# A nanobody against the PpiC domain of SurA

An arginine on a loop of the target marks this site, and in the starting model several nanobody side chains gathered around it. The target was the PpiC domain of the chaperone SurA from Methylococcus capsulatus. All structures were predictions, and effects on binding were computed from them rather than measured.

Target sequence: DREYRLGHILIATPREASPDEVKKARERADRVVKELKAGLDFKDASIRYSDDPQALEGGDLGWRKLSEIPSHIAEVVGGMKDGEVSDPIRSPGGYHIVKMLA

Starting nanobody: EVQLQASGGGLVQAGGSLRLSCAASRSLSSIVSMGWYRQAPGKQRELVASILSSGSTSYPDSVKGRFAISRDNAENTVYLQMNSLKPEDTAVYYCNTLGSFYGEFWGQGTQVTVSS

Co-folded model of the target and the binder:
Amino acid sequence: DREYRLGHILIATPREASPDEVKKARERADRVVKELKAGLDFKDASIRYSDDPQALEGGDLGWRKLSEIPSHIAEVVGGMKDGEVSDPIRSPGGYHIVKMLA
Amino acid sequence: EVQLQASGGGLVQAGGSLRLSCAASRSLSSIVSMGWYRQAPGKQRELVASILSSGSTSYPDSVKGRFAISRDNAENTVYLQMNSLKPEDTAVYYCNTLGSFYGEFWGQGTQVTVSS
Repeated sequence: DREYRLGHILIATPREASPDEVKKARERADRVVKELKAGLDFKDASIRYSDDPQALEGGDLGWRKLSEIPSHIAEVVGGMKDGEVSDPIRSPGGYHIVKMLA
Repeated sequence: EVQLQASGGGLVQAGGSLRLSCAASRSLSSIVSMGWYRQAPGKQRELVASILSSGSTSYPDSVKGRFAISRDNAENTVYLQMNSLKPEDTAVYYCNTLGSFYGEFWGQGTQVTVSS
């Protein structure tokens, strides 16, 4: 089974987020994706923008088999090329931005 | 996957206290927030306490000042201290985690019954 090495950034929403709070989080996530596609280093983006508790470590999740990736992210990851940055992916915790590191 | 074990429920008289605990099967360091929810018969589940990885806590007005959430990263456990309990607090209490990458996981519930 193929393994993936992923970078991960979380743009968090509050628990029980209102539709407006979700919309604002999506707008923030879209801006981060735009900066990444314009050349911002993923590690720097994680440090600057990610709400992940381990953001200061640069967002590198290490190697994961597809079965170890949540299904809604796995669907996106399966179609990504090396170096590609995803559009924001919604979850209860917020919006996820992933990069195919290898 | 995170597995959650909630405990500490029971029967208590109004004005009394209970401490609920929720042990996680893996380190809490990757968890964005932990929460306690409750659901009384015929009612929607409601959030009663949350704690962020930063230690910041939040409560709805119905329990503010009476309930306190805390976490112990060394034991991978989150607690809910419930004081000045009222019959209206009677419900099944559930703990829940939101992981940064892995999303939401729920524990099995524990019954809290507050007699008048």

Residues are numbered sequentially along each chain, without an antibody scheme. Each round changed the template, meaning the best design so far, and every change refers to the binder.

## The arginine loop and the CDR3 contacts

Round 1 made S33N in CDR1, where serine hydrogen-bonded to the target's Arg15 through both backbone and side chain. Scored against the template, the variant was predicted to bind far worse. It had no reliable pose. Asparagine is also polar, but may have been too long for this close pairing.

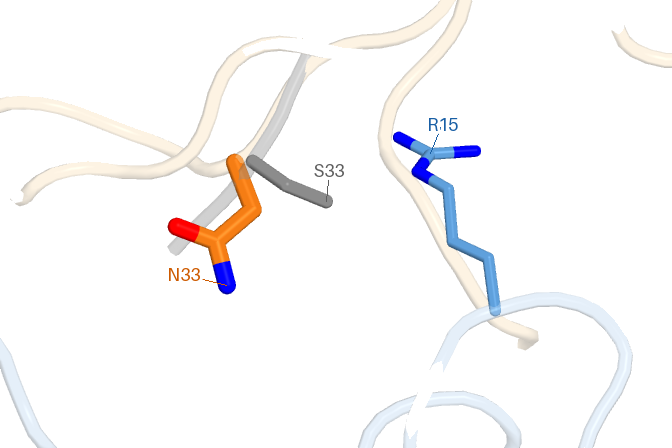
S33N laid onto the earlier pose near Arg15, with the old side chain gray, the new one orange and target residues blue. Each close-up shows one of several predicted models, with close polar atoms joined by dashes; the description keeps to bonds found in a majority of the models.

Round 2 combined L98V and F101G in CDR3. Leu98 lay against the target's Arg15, while Phe101 filled a largely hydrophobic pocket formed by the target's His8, Leu61, Ile69, Pro70 and Ile73. In the models, the pair appeared to compromise binding severely. No dependable complex emerged. Emptying the pocket was a plausible cause, though the changes were not separated.

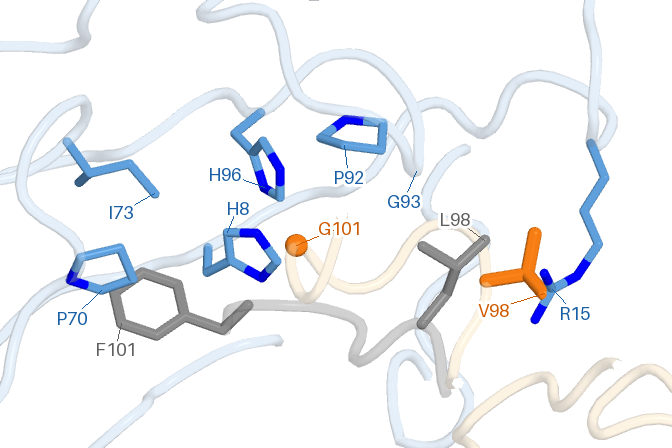
F101G and L98V laid onto the earlier pose near the target's His8, Arg15, Pro70 and Ile73.

Round 3 paired I31M with Y102E. Ile31 grazed the target's Pro53; Tyr102 hydrogen-bonded to its Arg64 and rested on Pro70. Adding both was expected to tighten binding, and they entered the template. Glu102 formed a salt bridge with Arg64, Met31 remained peripheral, and the binder's Leu98 lost its packing on Arg15. The charge pair was the likelier contributor, but was not tested alone.

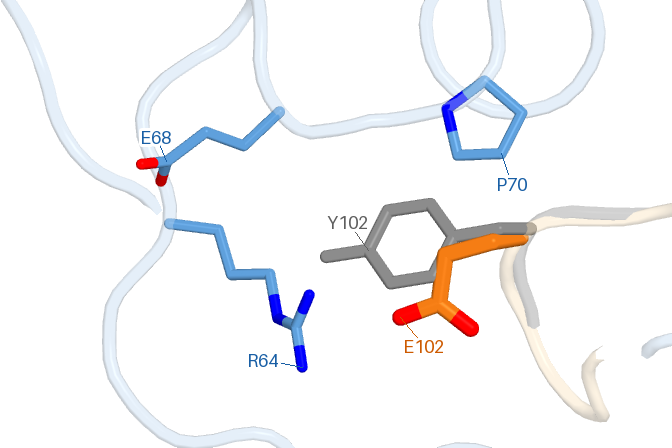
Y102E with the target's Arg64, Glu68 and Pro70.

Round 4 made S29F, S30I, S53R and S100N. Ser29 and Ser30 brushed the target's Pro53, Ser30 also reaching Gln54. Ser53 packed on Pro53, and Ser100 hydrogen-bonded to the target's Asp52. Predicted binding was far worse than the template's, with no trustworthy pose. Enlarging four serines together may have crowded this loop.

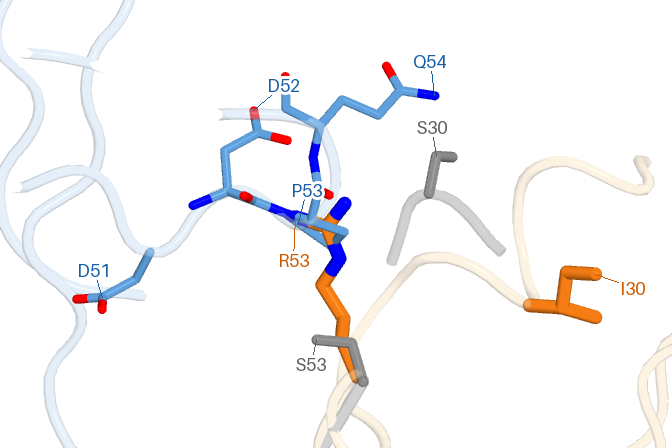
S53R and S30I laid onto the earlier pose near the target's Asp52, Pro53 and Gln54.

Round 5 tried F101Y, adding a hydroxyl to the ring in the pocket, which now also touched the target's Arg64. The change appeared to weaken modelled binding. Tyrosine lost contact with Ile69. The binder's Ser100 gained a backbone hydrogen bond to the target's His8, but its Ser33 and Tyr37 lost their bonds to Arg15. Accommodating the hydroxyl may have shifted the whole nanobody.

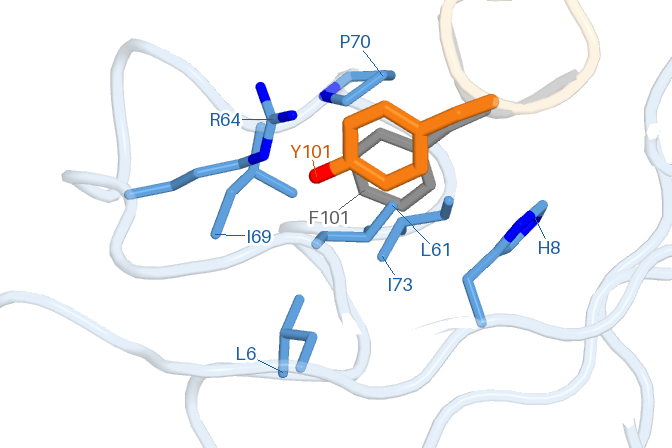
F101Y among the target's His8, Leu61, Ile69, Pro70 and Ile73.

Round 6 made L98I, at a leucine now resting on the target's Gly93. This was expected to make binding tighter, and it was kept. Isoleucine packed against the target's Arg15 instead. Branching closer to the backbone probably placed its carbons better against the arginine, whose long side chain offers a packing surface as well as a charge.

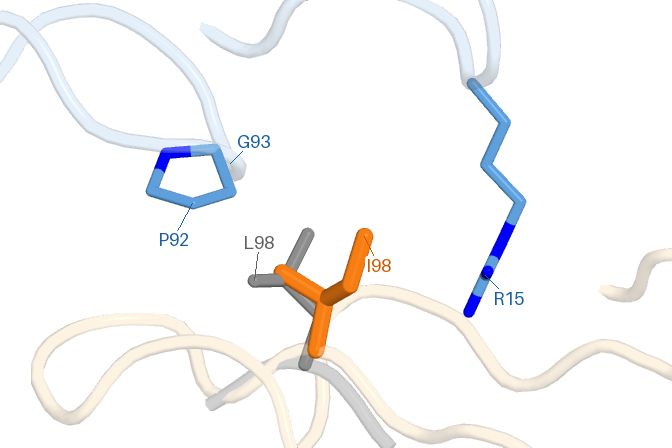
L98I with the target's Arg15, Pro92 and Gly93.

Round 7 combined G35R, S53T, T97V and F101Y. Gly35 and Thr97 lay at the fringe of the target's Arg15, Ser53 met Pro53, and Phe101 occupied the pocket. The variant's predicted binding was judged far worse, and no convincing pose was found. Tyr101 had already been unfavorable alone, and a new arginine beside Arg15 could have added crowding and repulsion.

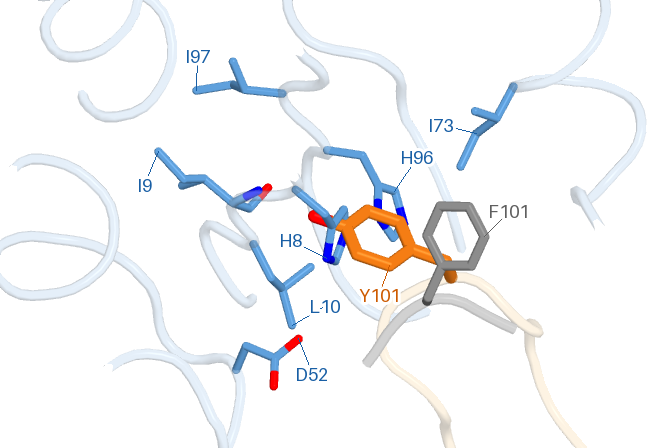
F101Y laid onto the earlier pose near the target's His8, Leu10, Ile73 and His96.

## CDR1 and CDR2 around Arg15

Round 8 made S50D at a CDR2 serine that only skimmed the target's Arg15. The change appeared neutral in the prediction and was not kept. Aspartate did pack on Arg15 and form a salt bridge, but the cost of taking a charge out of water may have cancelled the gain.

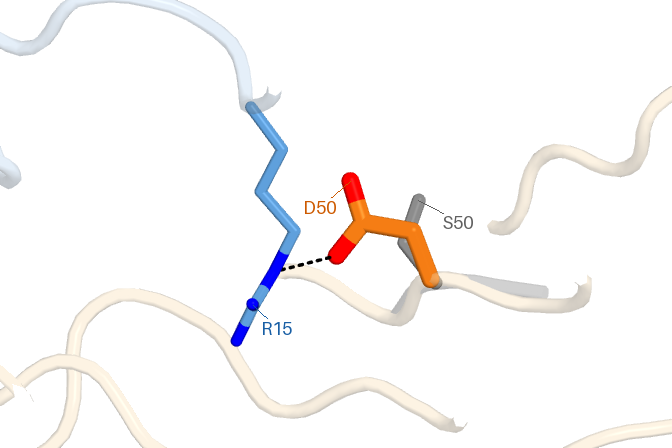
S50D beside the target's Arg15.

Round 9 paired V32D with G35V. Val32 sat against the target's Leu10, and Gly35 was just within reach of Arg15. Together they were expected to weaken binding greatly, and the nanobody found no clear placement. A carboxylate would be a poor partner for leucine, and valine may not have fitted in glycine's space.

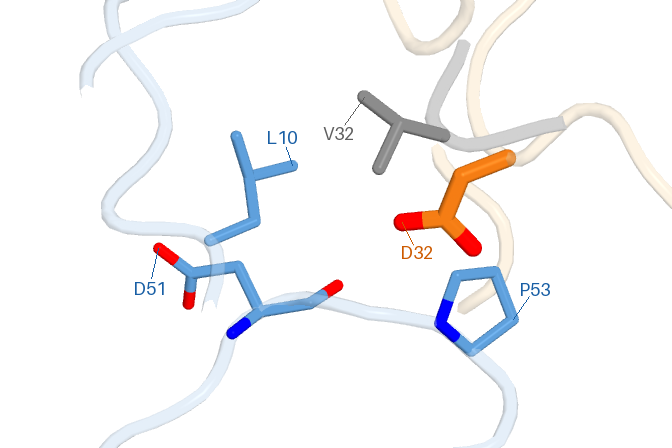
V32D laid onto the earlier pose near the target's Leu10, Asp51 and Pro53.

Round 10 tried S50P, again replacing the serine at the edge of the target's Arg15. Its computed binding was judged equivalent, so serine stayed. Proline made no lasting target contact, suggesting that this template depended little on position 50.

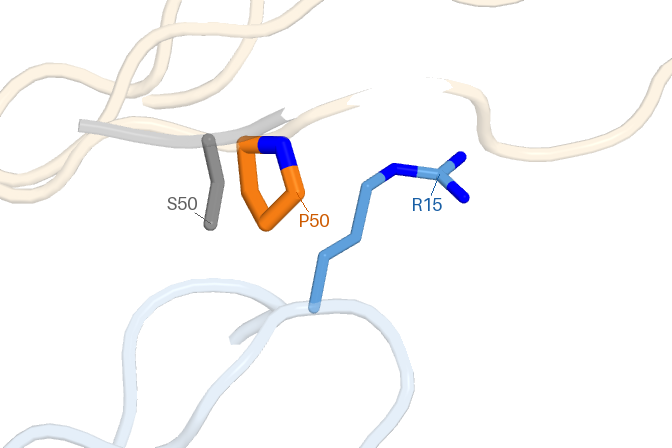
S50P near the target's Arg15.

## The pocket and the Pro53 loop

Round 11 made F101L, replacing the pocket's aromatic ring with a smaller hydrophobic group. Modelled binding fell sharply. Leucine kept the target's His8, Leu61 and Pro70 but lost Arg64, Ile69 and Ile73. The binder's Glu102 lost its salt bridge and Ser100 its packing on Asp52, although Ser50 now met Arg15. The ring probably both filled the pocket and positioned its CDR3 neighbors.

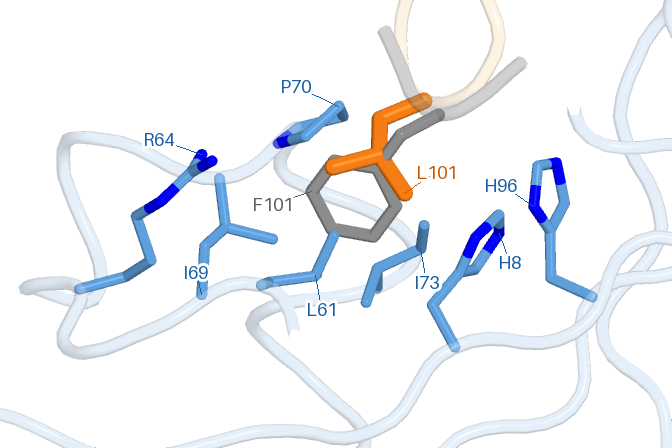
F101L among the target's His8, Leu61, Ile69, Pro70 and Ile73.

Round 12 combined L52R and S53N. Leu52 had no consistent target contact, and Ser53 lay on the target's Pro53. Adding the pair was expected to make binding much weaker. Arg52 grazed the target's Pro14 and Asn53 stayed on Pro53, while the binder's Glu102 lost its bridge to Arg64. The local contacts did not explain so large a drop.

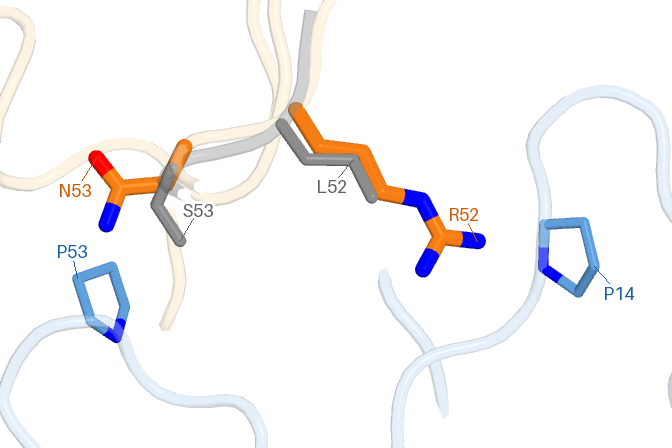
S53N and L52R with the target's Pro14 and Pro53.

Round 13 made M34W, G35Q, S100T and F101M. Met34 and Gly35 bordered the target's Arg15, Ser100 bonded to Asp52, and Phe101 filled the pocket. Against the template, predicted binding was worse. Trp34 had no stable contact, Gln35 packed on Arg15, and Met101 kept most of the pocket. Thr100 touched Asp52 without the hydrogen bond, and Glu102's salt bridge disappeared. Those polar losses may have outweighed the new packing.

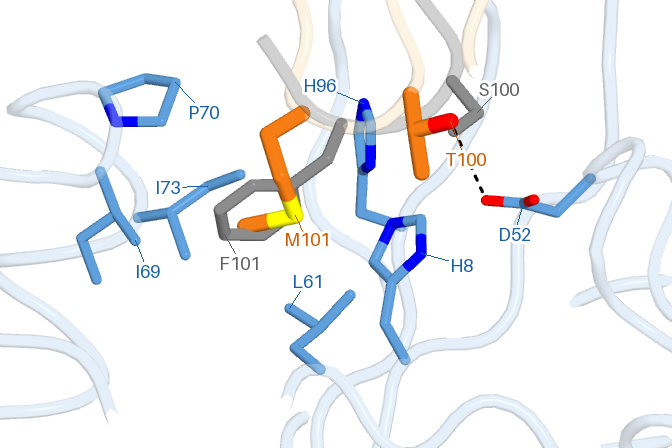
F101M and S100T with the target's His8, Asp52, Leu61 and Ile73.

Round 14 combined S29N, S53L, N96T and I98V. Ser29 brushed the target's Pro53 and Gln54, Ser53 packed on Pro53, Asn96 hydrogen-bonded to Arg15, and Ile98 leaned on it. The set appeared to compromise modelled binding. Asn29 stayed marginal and Leu53 kept Pro53, but Thr96 lacked the backbone bond and Val98 only grazed Arg15. This looser hold may have mattered more than new packing by the binder's Val32 on Pro53 and Ser33 on Arg15.

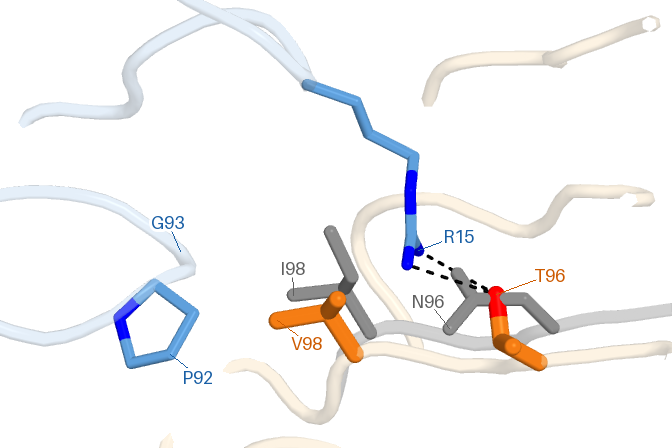
I98V and N96T with the target's Arg15, Pro92 and Gly93.

Round 15 brought together M34E, S50D, L52R and S53N. Met34 and Ser50 lightly touched the target's Arg15, Leu52 had no regular partner, and Ser53 met Pro53. The combination was expected to tighten binding and became the template. Asp50 formed a salt bridge with Arg15 and Asn53 kept Pro53. Glu34 and Arg52 made little or no contact, and the binder's Val32 left Leu10. S50D alone had been neutral and the other CDR2 pair strongly unfavorable, so the changes seemed interdependent, perhaps because the new acids offset the binder's Arg52.

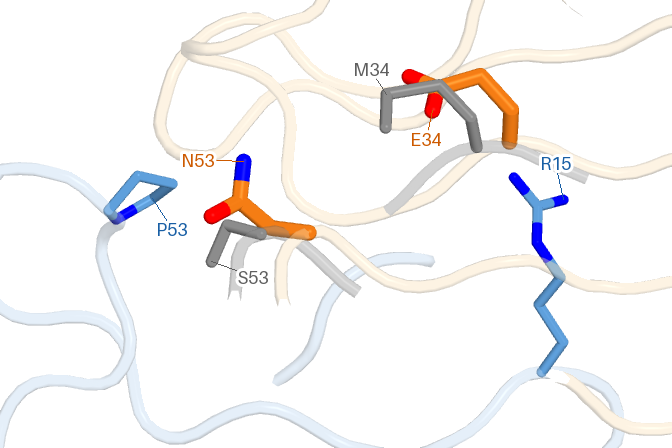
S53N and M34E with the target's Arg15 and Pro53.

## The rim and the Arg15 contacts

Round 16 made S30I alone, at a serine in glancing contact with the target's Pro53. Its predicted binding was judged better, and it was carried forward. Isoleucine packed on the target's Gln54, probably covering surface that serine could scarcely reach. The same change had been part of round 4, whose outcome had evidently said little about it individually.

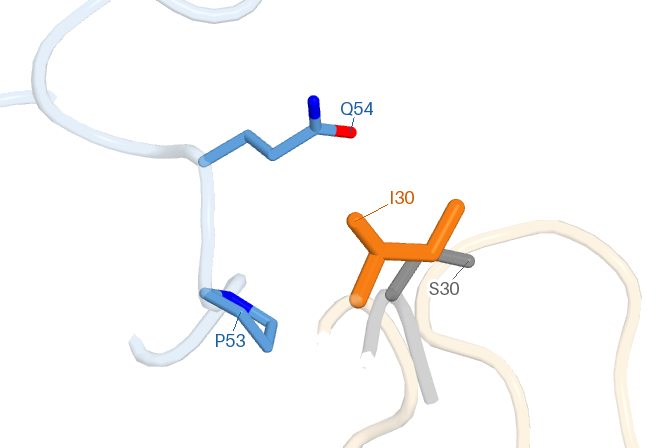
S30I with the target's Pro53 and Gln54.

Round 17 combined I30F, S33Q, N96D and F101M. Ile30 rested on the target's Gln54, Ser33 and Asn96 bonded to Arg15, and Phe101 sat in the pocket. Modelled binding appeared heavily compromised. Phe30 kept Gln54, Gln33 bonded to Arg15 and the target's Thr13 backbone, and the binder's Asp96 and Glu104 formed salt bridges with Arg15. However, position 33 lost its backbone bond, Met101 lost Arg64 and Ile69, and Glu102's bridge and Ser100's packing vanished. Extra charge pairs apparently could not offset these losses.

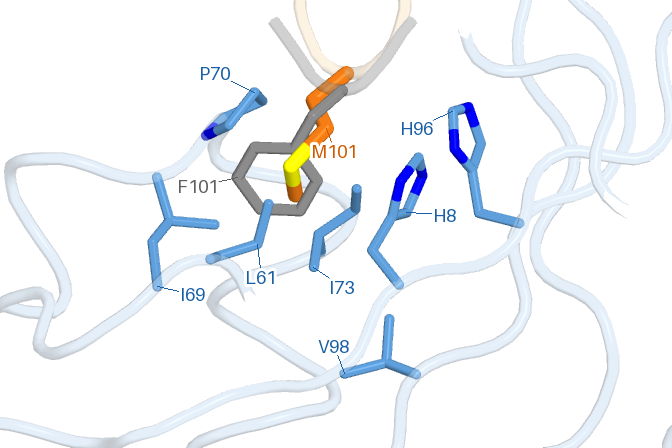
F101M among the target's His8, Leu61, Ile69, Pro70 and Ile73.

Round 18 made D50A, removing the carboxylate paired with the target's Arg15. This was expected to make binding far weaker, and no reliable pose remained. Serine and proline had been tolerated here earlier, so the need for aspartate probably arose with the other changes of round 15.

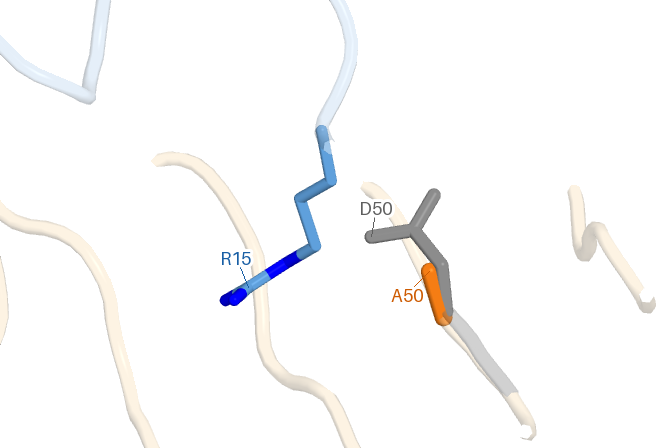
D50A laid onto the earlier pose near the target's Arg15.

Round 19 made S58T, at a CDR2 serine without a persistent target contact. Predicted binding was judged equivalent, and the template stood. Threonine also stayed clear of the target, so its extra methyl presumably had nothing to act on.

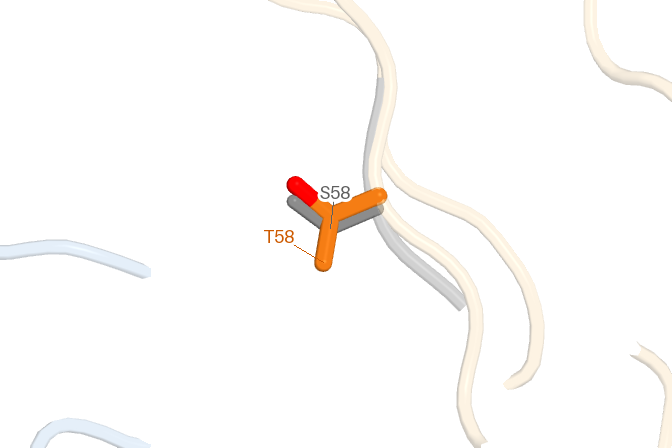
S58T, with no target residue close enough to be drawn.

## What the site asks of a binder

The best design came from round 16 and carried S30I, I31M, M34E, S50D, L52R, S53N, L98I and Y102E. It had a confidently modelled interface and was predicted to bind far better than the starting nanobody.

Final nanobody: EVQLQASGGGLVQAGGSLRLSCAASRSLSIMVSEGWYRQAPGKQRELVADIRNSGSTSYPDSVKGRFAISRDNAENTVYLQMNSLKPEDTAVYYCNTIGSFEGEFWGQGTQVTVSS

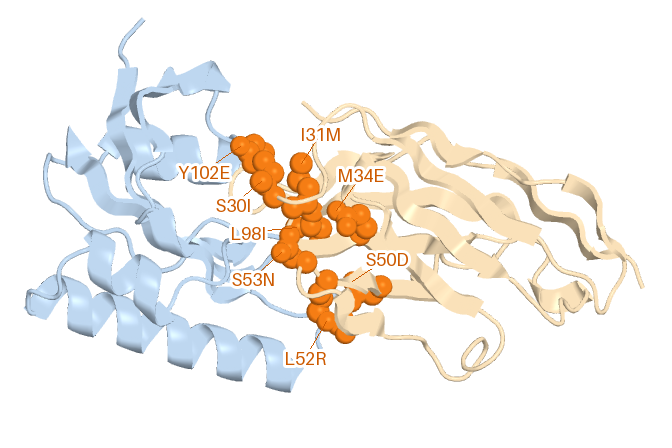
The final complex, with the target pale blue, the binder pale orange and side chains that differ from the start as orange spheres.

The predictions favored surrounding the target's Arg15 with well-fitted partners: hydrogen bonds from the binder's Ser33, Tyr37 and Asn96, packing from Leu47 and Ile98, and, alongside Glu34, Arg52 and Asn53, a salt bridge from Asp50. They also favored phenylalanine at binder position 101 in the hydrophobic pocket, flanked by Ser100 bonding to the target's Asp52 and Glu102 pairing with its Arg64. At the rim, isoleucine at binder position 30 suited the target's Gln54.

The models argued against enlarging Ser33, replacing Phe101, or removing Asp50 from the final design. Bulk at binder position 35 and a charge at 32 also looked risky, though they were tested only in combinations. Added salt bridges did not guarantee better predicted binding, and the favored designs held Arg15 and the pocket at the same time.